Side-chain swaps in a minibinder against a Rothia integration host factor-like protein

The target is the integration host factor-like helix-two turn-helix domain-containing protein from Rothia: MSRSGVLTYRHRYYFFRRWEPFVPLSPLTEQARADAREKALLARTHRQEIKQALTNRELTVRQVLDMIDTDPALAKMPVGQMLRALPGIGAVRATKIISELEIAPTRRLGGLGVHQRRKMVEYFNRHTRYFDRARRVKKDN

The starting design is an 83-residue minibinder: MSEEEMKEKAEKFIRLLAYQLEKKSAPPMINRLMKRVAEAFKDTPFGEKLRELYERLKAAKTDEERKAIIEEAIAYLEEVLAA

Here is the predicted structure of the unmutated complex.
Amino acid sequence: MSRSGVLTYRHRYYFFRRWEPFVPLSPLTEQARADAREKALLARTHRQEIKQALTNRELTVRQVLDMIDTDPALAKMPVGQMLRALPGIGAVRATKIISELEIAPTRRLGGLGVHQRRKMVEYFNRHTRYFDRARRVKKDN
Amino acid sequence: MSEEEMKEKAEKFIRLLAYQLEKKSAPPMINRLMKRVAEAFKDTPFGEKLRELYERLKAAKTDEERKAIIEEAIAYLEEVLAA
Repeated sequence: MSRSGVLTYRHRYYFFRRWEPFVPLSPLTEQARADAREKALLARTHRQEIKQALTNRELTVRQVLDMIDTDPALAKMPVGQMLRALPGIGAVRATKIISELEIAPTRRLGGLGVHQRRKMVEYFNRHTRYFDRARRVKKDN
Repeated sequence: MSEEEMKEKAEKFIRLLAYQLEKKSAPPMINRLMKRVAEAFKDTPFGEKLRELYERLKAAKTDEERKAIIEEAIAYLEEVLAA
């Protein structure tokens, strides 16, 4: 009876412009919500694949940091989470690396300054074993 | 794989491939996805073409070549949806 039926709530929205303060309930708004849900799913899937590629030595830290520029959702990944995806880096080693690079323990990838990004890439370049193996896998493919 | 399952996978892969192009994903990310596409369809009439596209993608030297191959893969998967 007094349910916010689809037409009642959505009909009220059709009288409001999209830029008005209330949450729109038009067909346009429902498509926008569906698009947002799809985007979130795609982003979640993409981040899972990035971590798997790091684990399999198919992707390097530099390549991940470069993708932040085009993927804001990736920018929200904690630095420690990315590091723990790398082979041979567990929680203890990831914490040590973060401390050595003077990065806050809860820092996200998007929060890394230019200096911190450079130091991180240089850290993994100095540990050529990880860089060489990632390069070698790519070359052999 | 049933016709419905095949079309569902094609639709999902189209969306994932388009997402990779939008985000300008690194070549290893694109290669991983295209490998999964080729494997998912390997026992279907569409498998040989998709495997060919994957092999061309691995051999690609430029981002322009990769983009063209992925766009071709998307177009081909849209044919799967239409079949």

The site on the target is mostly helical. It combines nonpolar side chains, including Leu42, Ile50, Leu59 and Met67, with His46 and the acidic Glu38, Glu49, Glu58 and Asp71. The binder meets it with its first two helices and the loop between them. Every structure and outcome here is a prediction, and none rests on a binding measurement.

The first variant, K24Y, is less likely to bind than the start, by the model. Lys24, in the binder's loop, only grazes target Thr70, and with tyrosine there the binder cannot be placed reliably. So faint a contact does not explain the loss.

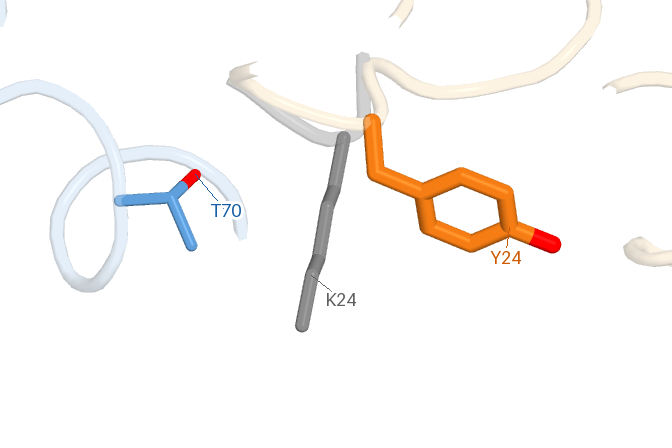
K24Y is laid onto the earlier pose near target Thr70, with the old side chain gray, the new one orange and target residues blue. Each close-up shows one of several predicted models, with close polar atoms joined by dashes; the description keeps to bonds found in a majority of the models.

R15K, in helix 1, makes predicted binding more likely and becomes the current lead. Arginine and lysine both rest against target Glu38 and form a salt bridge with it, so the contacts leave the preference for lysine unexplained.

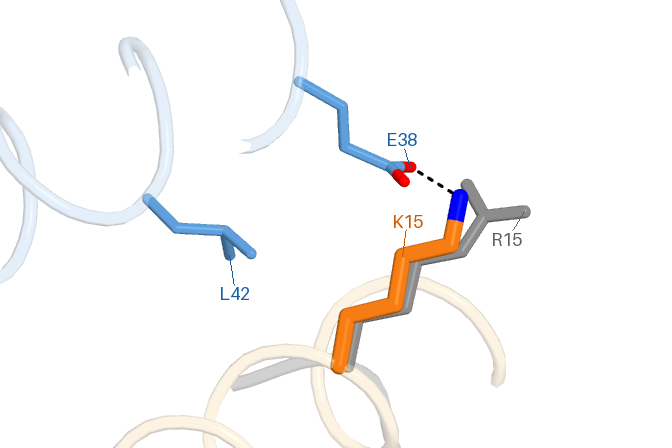
R15K is shown with target Glu38 and Leu42.

With M29Q, the model finds binding far less likely. Met29, in helix 2, nestles among target His46, Glu49, Ile50, Leu59 and Met67, while the glutamine variant has no dependable pose. A polar amide is probably costly to bury in this largely nonpolar patch.

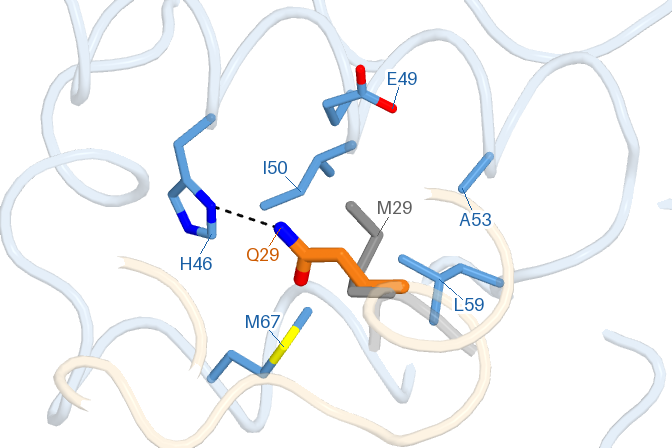
M29Q is shown among target His46, Glu49, Ile50, Leu59 and Met67.

R36L lowers the computed likelihood of binding. Arg36, further along helix 2, forms a salt bridge with target Glu49, which leucine hardly reaches. Losing that charge pair is the likely cost.

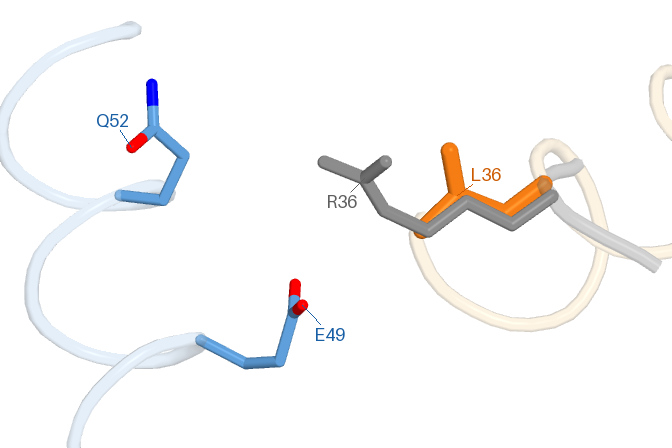
R36L is shown with target Glu49 and Gln52.

The R32D variant is far less likely to bind, by the model. Arg32 in helix 2 pairs with target Glu49 and Glu58 and lies against Ala53. Aspartate leaves the binder's placement uncertain, plausibly because it brings a negative charge to those same glutamates.

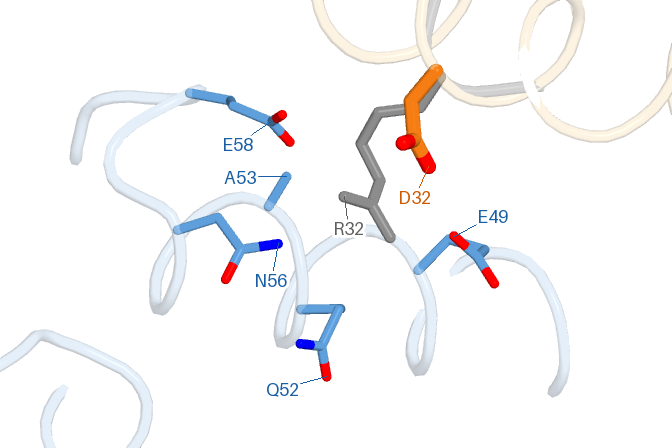
R32D is laid onto the earlier pose beside target Glu49, Ala53 and Glu58.

R36Y leaves the design far less likely to bind in the prediction. The salt bridge from Arg36 to target Glu49 is removed, and no trustworthy pose emerges. Both leucine and tyrosine fall short here, suggesting that positive charge matters, and the bulky ring may add a further penalty.

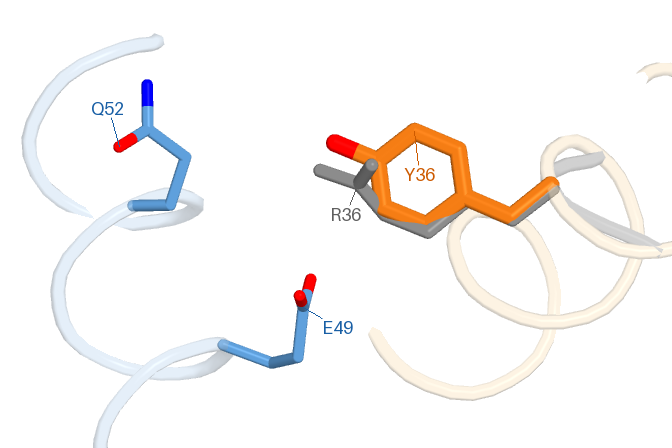
R36Y is laid onto the earlier pose beside target Glu49 and Gln52.

The model rates K23I far more likely to bind, and it joins R15K in the current lead. Lys23, in helix 1, touches target Asp71 and makes a backbone hydrogen bond to Thr70. Isoleucine keeps both and also meets target His46. Its compact, nonpolar shape may fit this surface better than a flexible, charged chain.

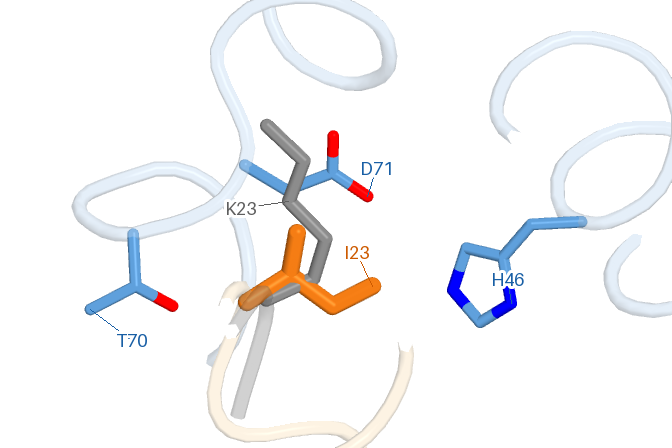
K23I is shown with target His46, Thr70 and Asp71, the old binder laid onto the new pose.

Y19F makes binding less likely, by the model. Either ring, projecting from helix 1, lies against target Leu42, Ala43 and His46. Without the hydroxyl, however, the binder shifts: its Ile23 and Lys24 lose their contacts with target Thr70, and its Pro28 leaves target Glu58. The hydroxyl may help set the binder's position.

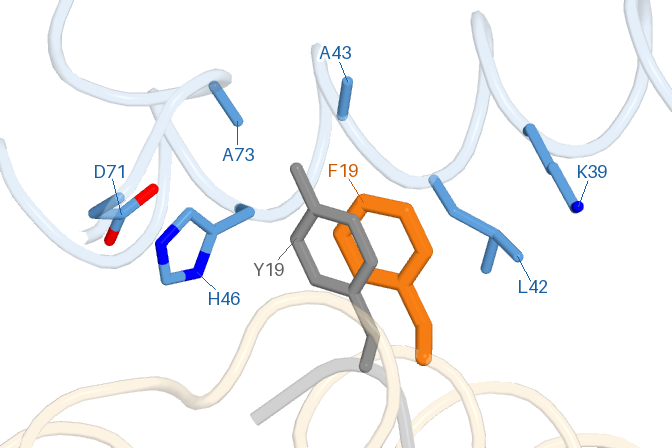
Y19F is shown with target Leu42, Ala43, His46, Asp71 and Ala73.

Predicted binding is less likely with P28N. Pro28, early in helix 2, sits against target Glu58, Leu59 and Gln63. Asparagine instead hydrogen-bonds to Gln63 and the Glu58 backbone, while the pose moves and binder Met29 parts from target His46. The new bonds apparently do not repay the lost packing.

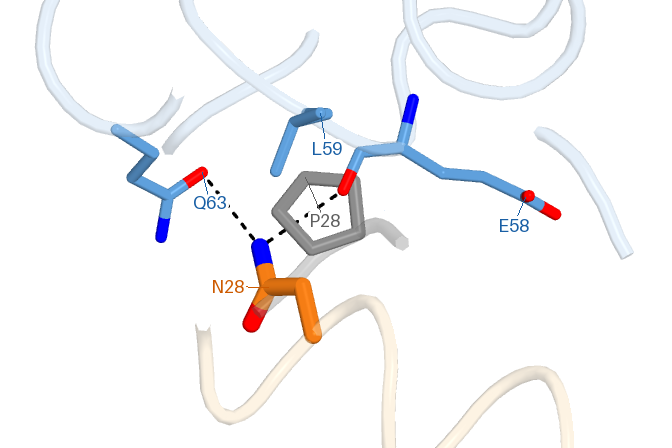
P28N is shown with target Glu58, Leu59 and Gln63.

K15T is less likely to bind than the current lead, by the model. Threonine gives up the salt bridge to target Glu38 and touches Leu42 instead. Binder Ile14, Ala18 and Glu22 pick up contacts with target Arg10, Tyr13 and Tyr9, respectively, but these seem not to replace the charge pair.

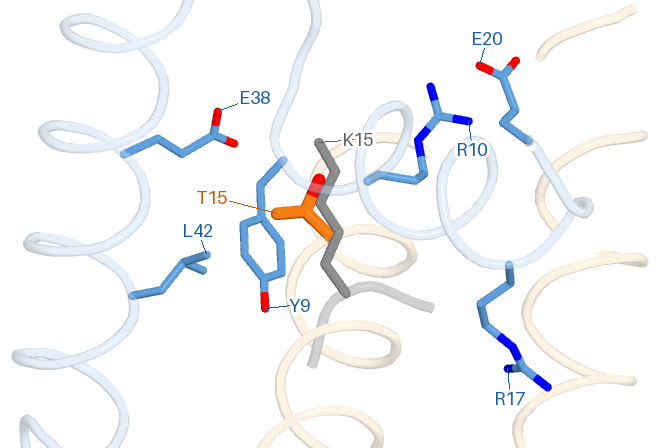
K15T is shown with target Tyr9, Arg10, Glu38 and Leu42.

With I23F, binding becomes far less likely in the model. Phenylalanine keeps the backbone hydrogen bond to target Thr70 but trades His46 and Asp71 for Pro72. As the binder moves, its Leu16 gains target Thr45, its Lys24 loses target Thr70, and its Met29 loses target His46. The ring is probably too large for the space isoleucine fills.

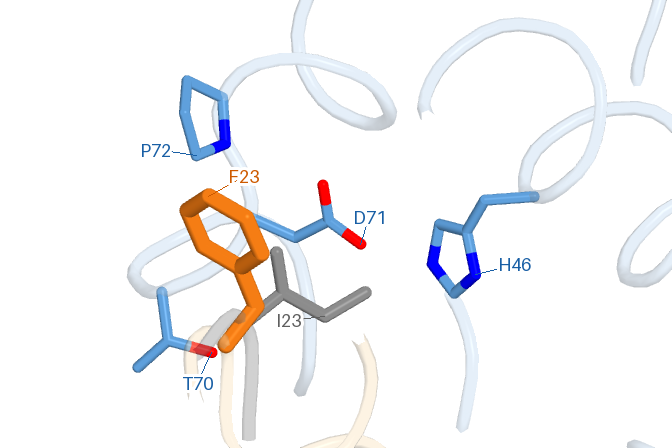
I23F is shown with target His46, Thr70, Asp71 and Pro72.

E22F reduces the modelled chance of binding. Glu22 in helix 1 forms a salt bridge with target Lys39, whereas phenylalanine leans on target Phe16. In the altered pose, binder Ile23 settles against target Thr70 as binder Lys24 leaves it, and binder Tyr19 comes off target Leu42 and Ala43. Either the lost bridge or the displacement could be responsible.

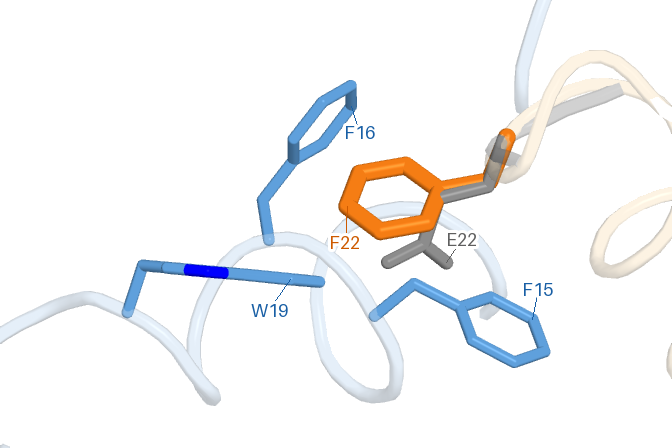
E22F is shown with target Phe15, Phe16 and Trp19, the old binder laid onto the new pose.

R32V is more likely to bind, by the model, and is carried forward with R15K and K23I. Valine surrenders arginine's salt bridges but fits against target Ala53, Glu58 and Leu59. The binder resettles so that its Lys12 pairs with target Glu49, and its Lys12 and Leu16 reach target Thr45. Meanwhile binder Tyr19, Glu22 and Ile23 lose target Ala43, Lys39 and His46, respectively. Position 32 appears not to need a positive charge, which supports repulsion as the trouble with aspartate.

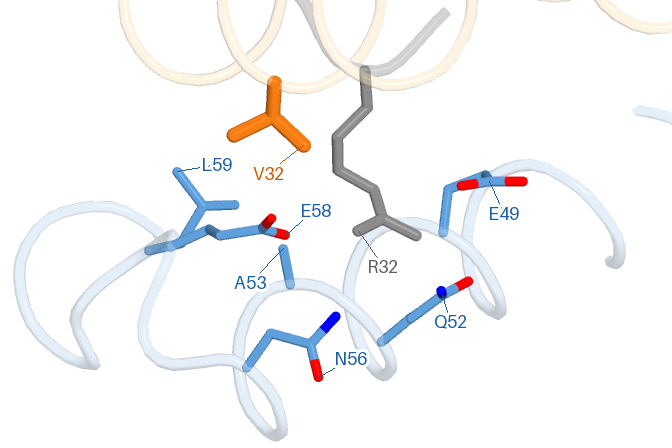
R32V is shown with target Glu49, Ala53, Glu58 and Leu59.

I23V leaves the predicted likelihood of binding about the same, and the current lead keeps isoleucine. Both side chains touch target Asp71. Elsewhere, binder Ala26 gains target Met67 and binder Met29 loses target His46. In this pose, either small branched residue seems to serve.

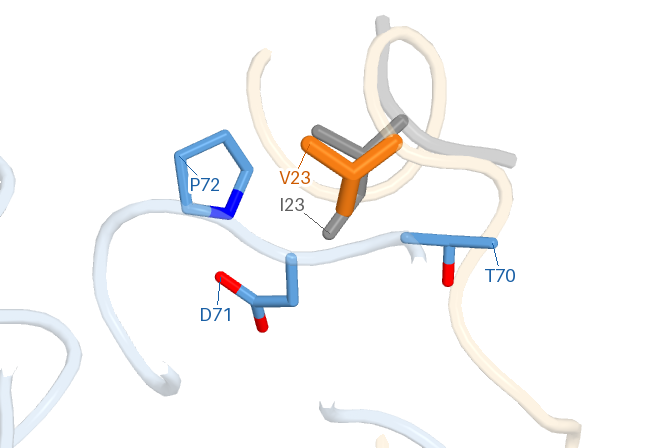
I23V is shown with target Thr70, Asp71 and Pro72.

By the model, Q20E is about as likely to bind as the current lead, and it is not kept. Glutamate preserves the hydrogen bond from this helix 1 position to target His46 and adds packing there. The pose shifts, with gains at target Ala43, His46 and Met67 and losses at Leu42, Thr45 and Glu49 that may roughly cancel.

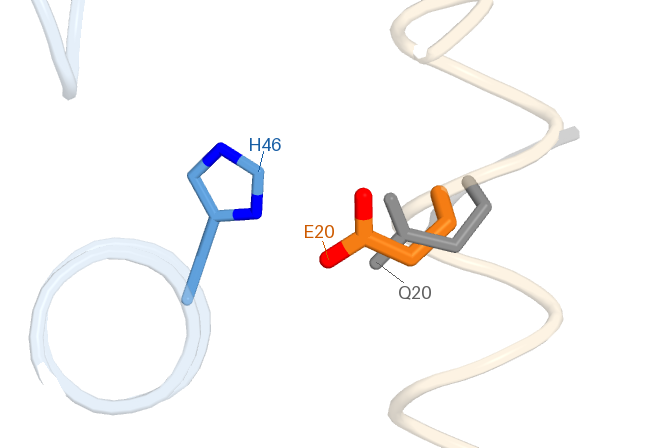
Q20E is shown with target His46, the old binder laid onto the new pose.

The model judges L33E less likely to bind. Leu33 in helix 2 rests on target Glu49, and glutamate puts a like charge beside it. Binder Lys12 also loses target Thr45 and Glu49, and binder Leu16 loses target His46. Repulsion probably outweighs new contacts with target Lys39 and Met67.

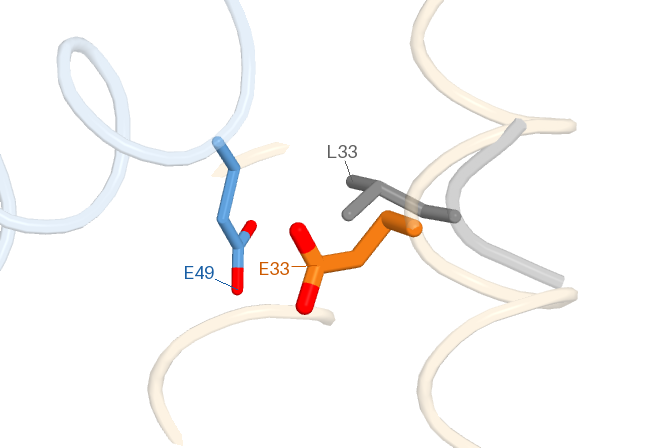
L33E is shown with target Glu49.

K12H brings the computed chance of binding down. Lys12 in helix 1 runs along target Thr45 and pairs with Glu49, while histidine only brushes them. Shorter and mostly uncharged, it seems a poor substitute, even though binder Ala26 gains target Met67.

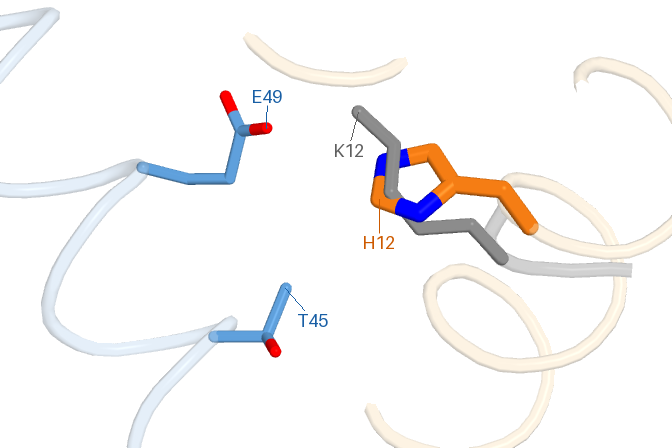
K12H is shown with target Thr45 and Glu49.

L33K is far less likely to bind, by the model. Lysine keeps leucine's contact with target Glu49 and adds a salt bridge, but binder Lys12 and Arg36 both lose theirs to that glutamate. Binder Leu16 also leaves target His46, while binder Ala26 gains target Met67. The new charge appears to compete for a partner already in use. With both charges disfavored, position 33 seems better left neutral.

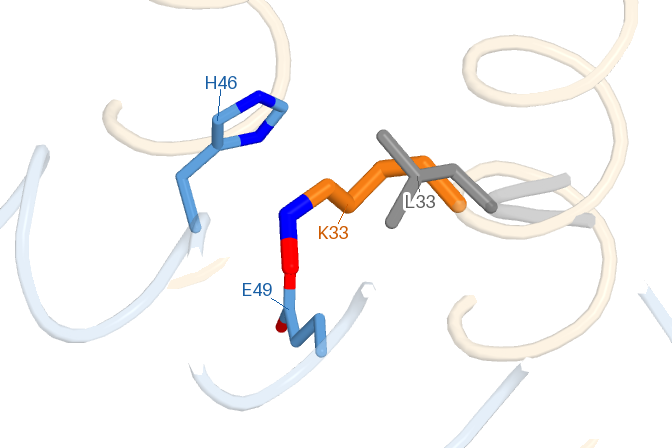
L33K is shown with target His46 and Glu49.

The best design overall is R15K+K23I+R32V, which has a confidently predicted interface and is far more likely to bind than the start, by the model: MSEEEMKEKAEKFIKLLAYQLEIKSAPPMINVLMKRVAEAFKDTPFGEKLRELYERLKAAKTDEERKAIIEEAIAYLEEVLAA

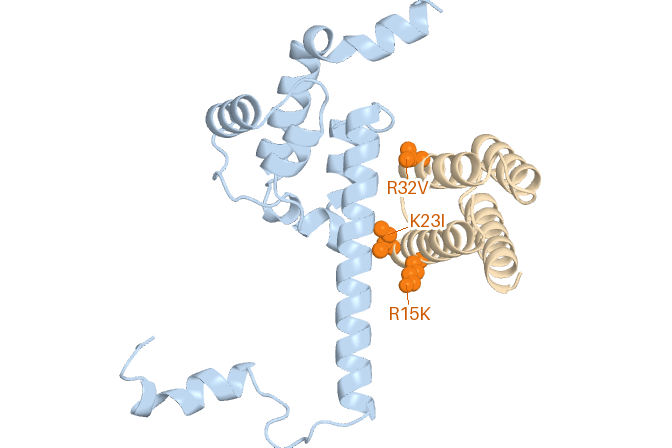
The whole final complex is shown with the target pale blue, the binder pale orange and the side chains of R15K+K23I+R32V as orange spheres.

For this target, the predictions favor a largely nonpolar center flanked by positive charges. On helix 2, binder Met29 lies against target His46, Ile50 and Met67, supported by proline at 28, a small nonpolar valine at 32 and a neutral leucine at 33. On helix 1, binder Leu16 and Tyr19 cover target Leu42 and His46, and in the final model the tyrosine also hydrogen-bonds to target Asp71 and the Ala73 backbone. Binder position 23 suits isoleucine or valine, and position 20 accepts glutamine or glutamate as a partner for target His46. Around this center, long basic side chains meet the target's acids: binder Lys15 pairs with Glu38, Lys12 with Glu49, Lys35 with Glu58, and Arg36 with both Glu49 and Glu58.

The predictions disfavor acidic residues at binder positions 32 and 33, a competing lysine at 33, polar amides at 28 and 29, and aromatic rings at 22, 23, 24 and 36. They also disfavor removing the Tyr19 hydroxyl or the charges at 12, 15 and 36. An added hydrogen bond or salt bridge is best weighed against the contacts it displaces.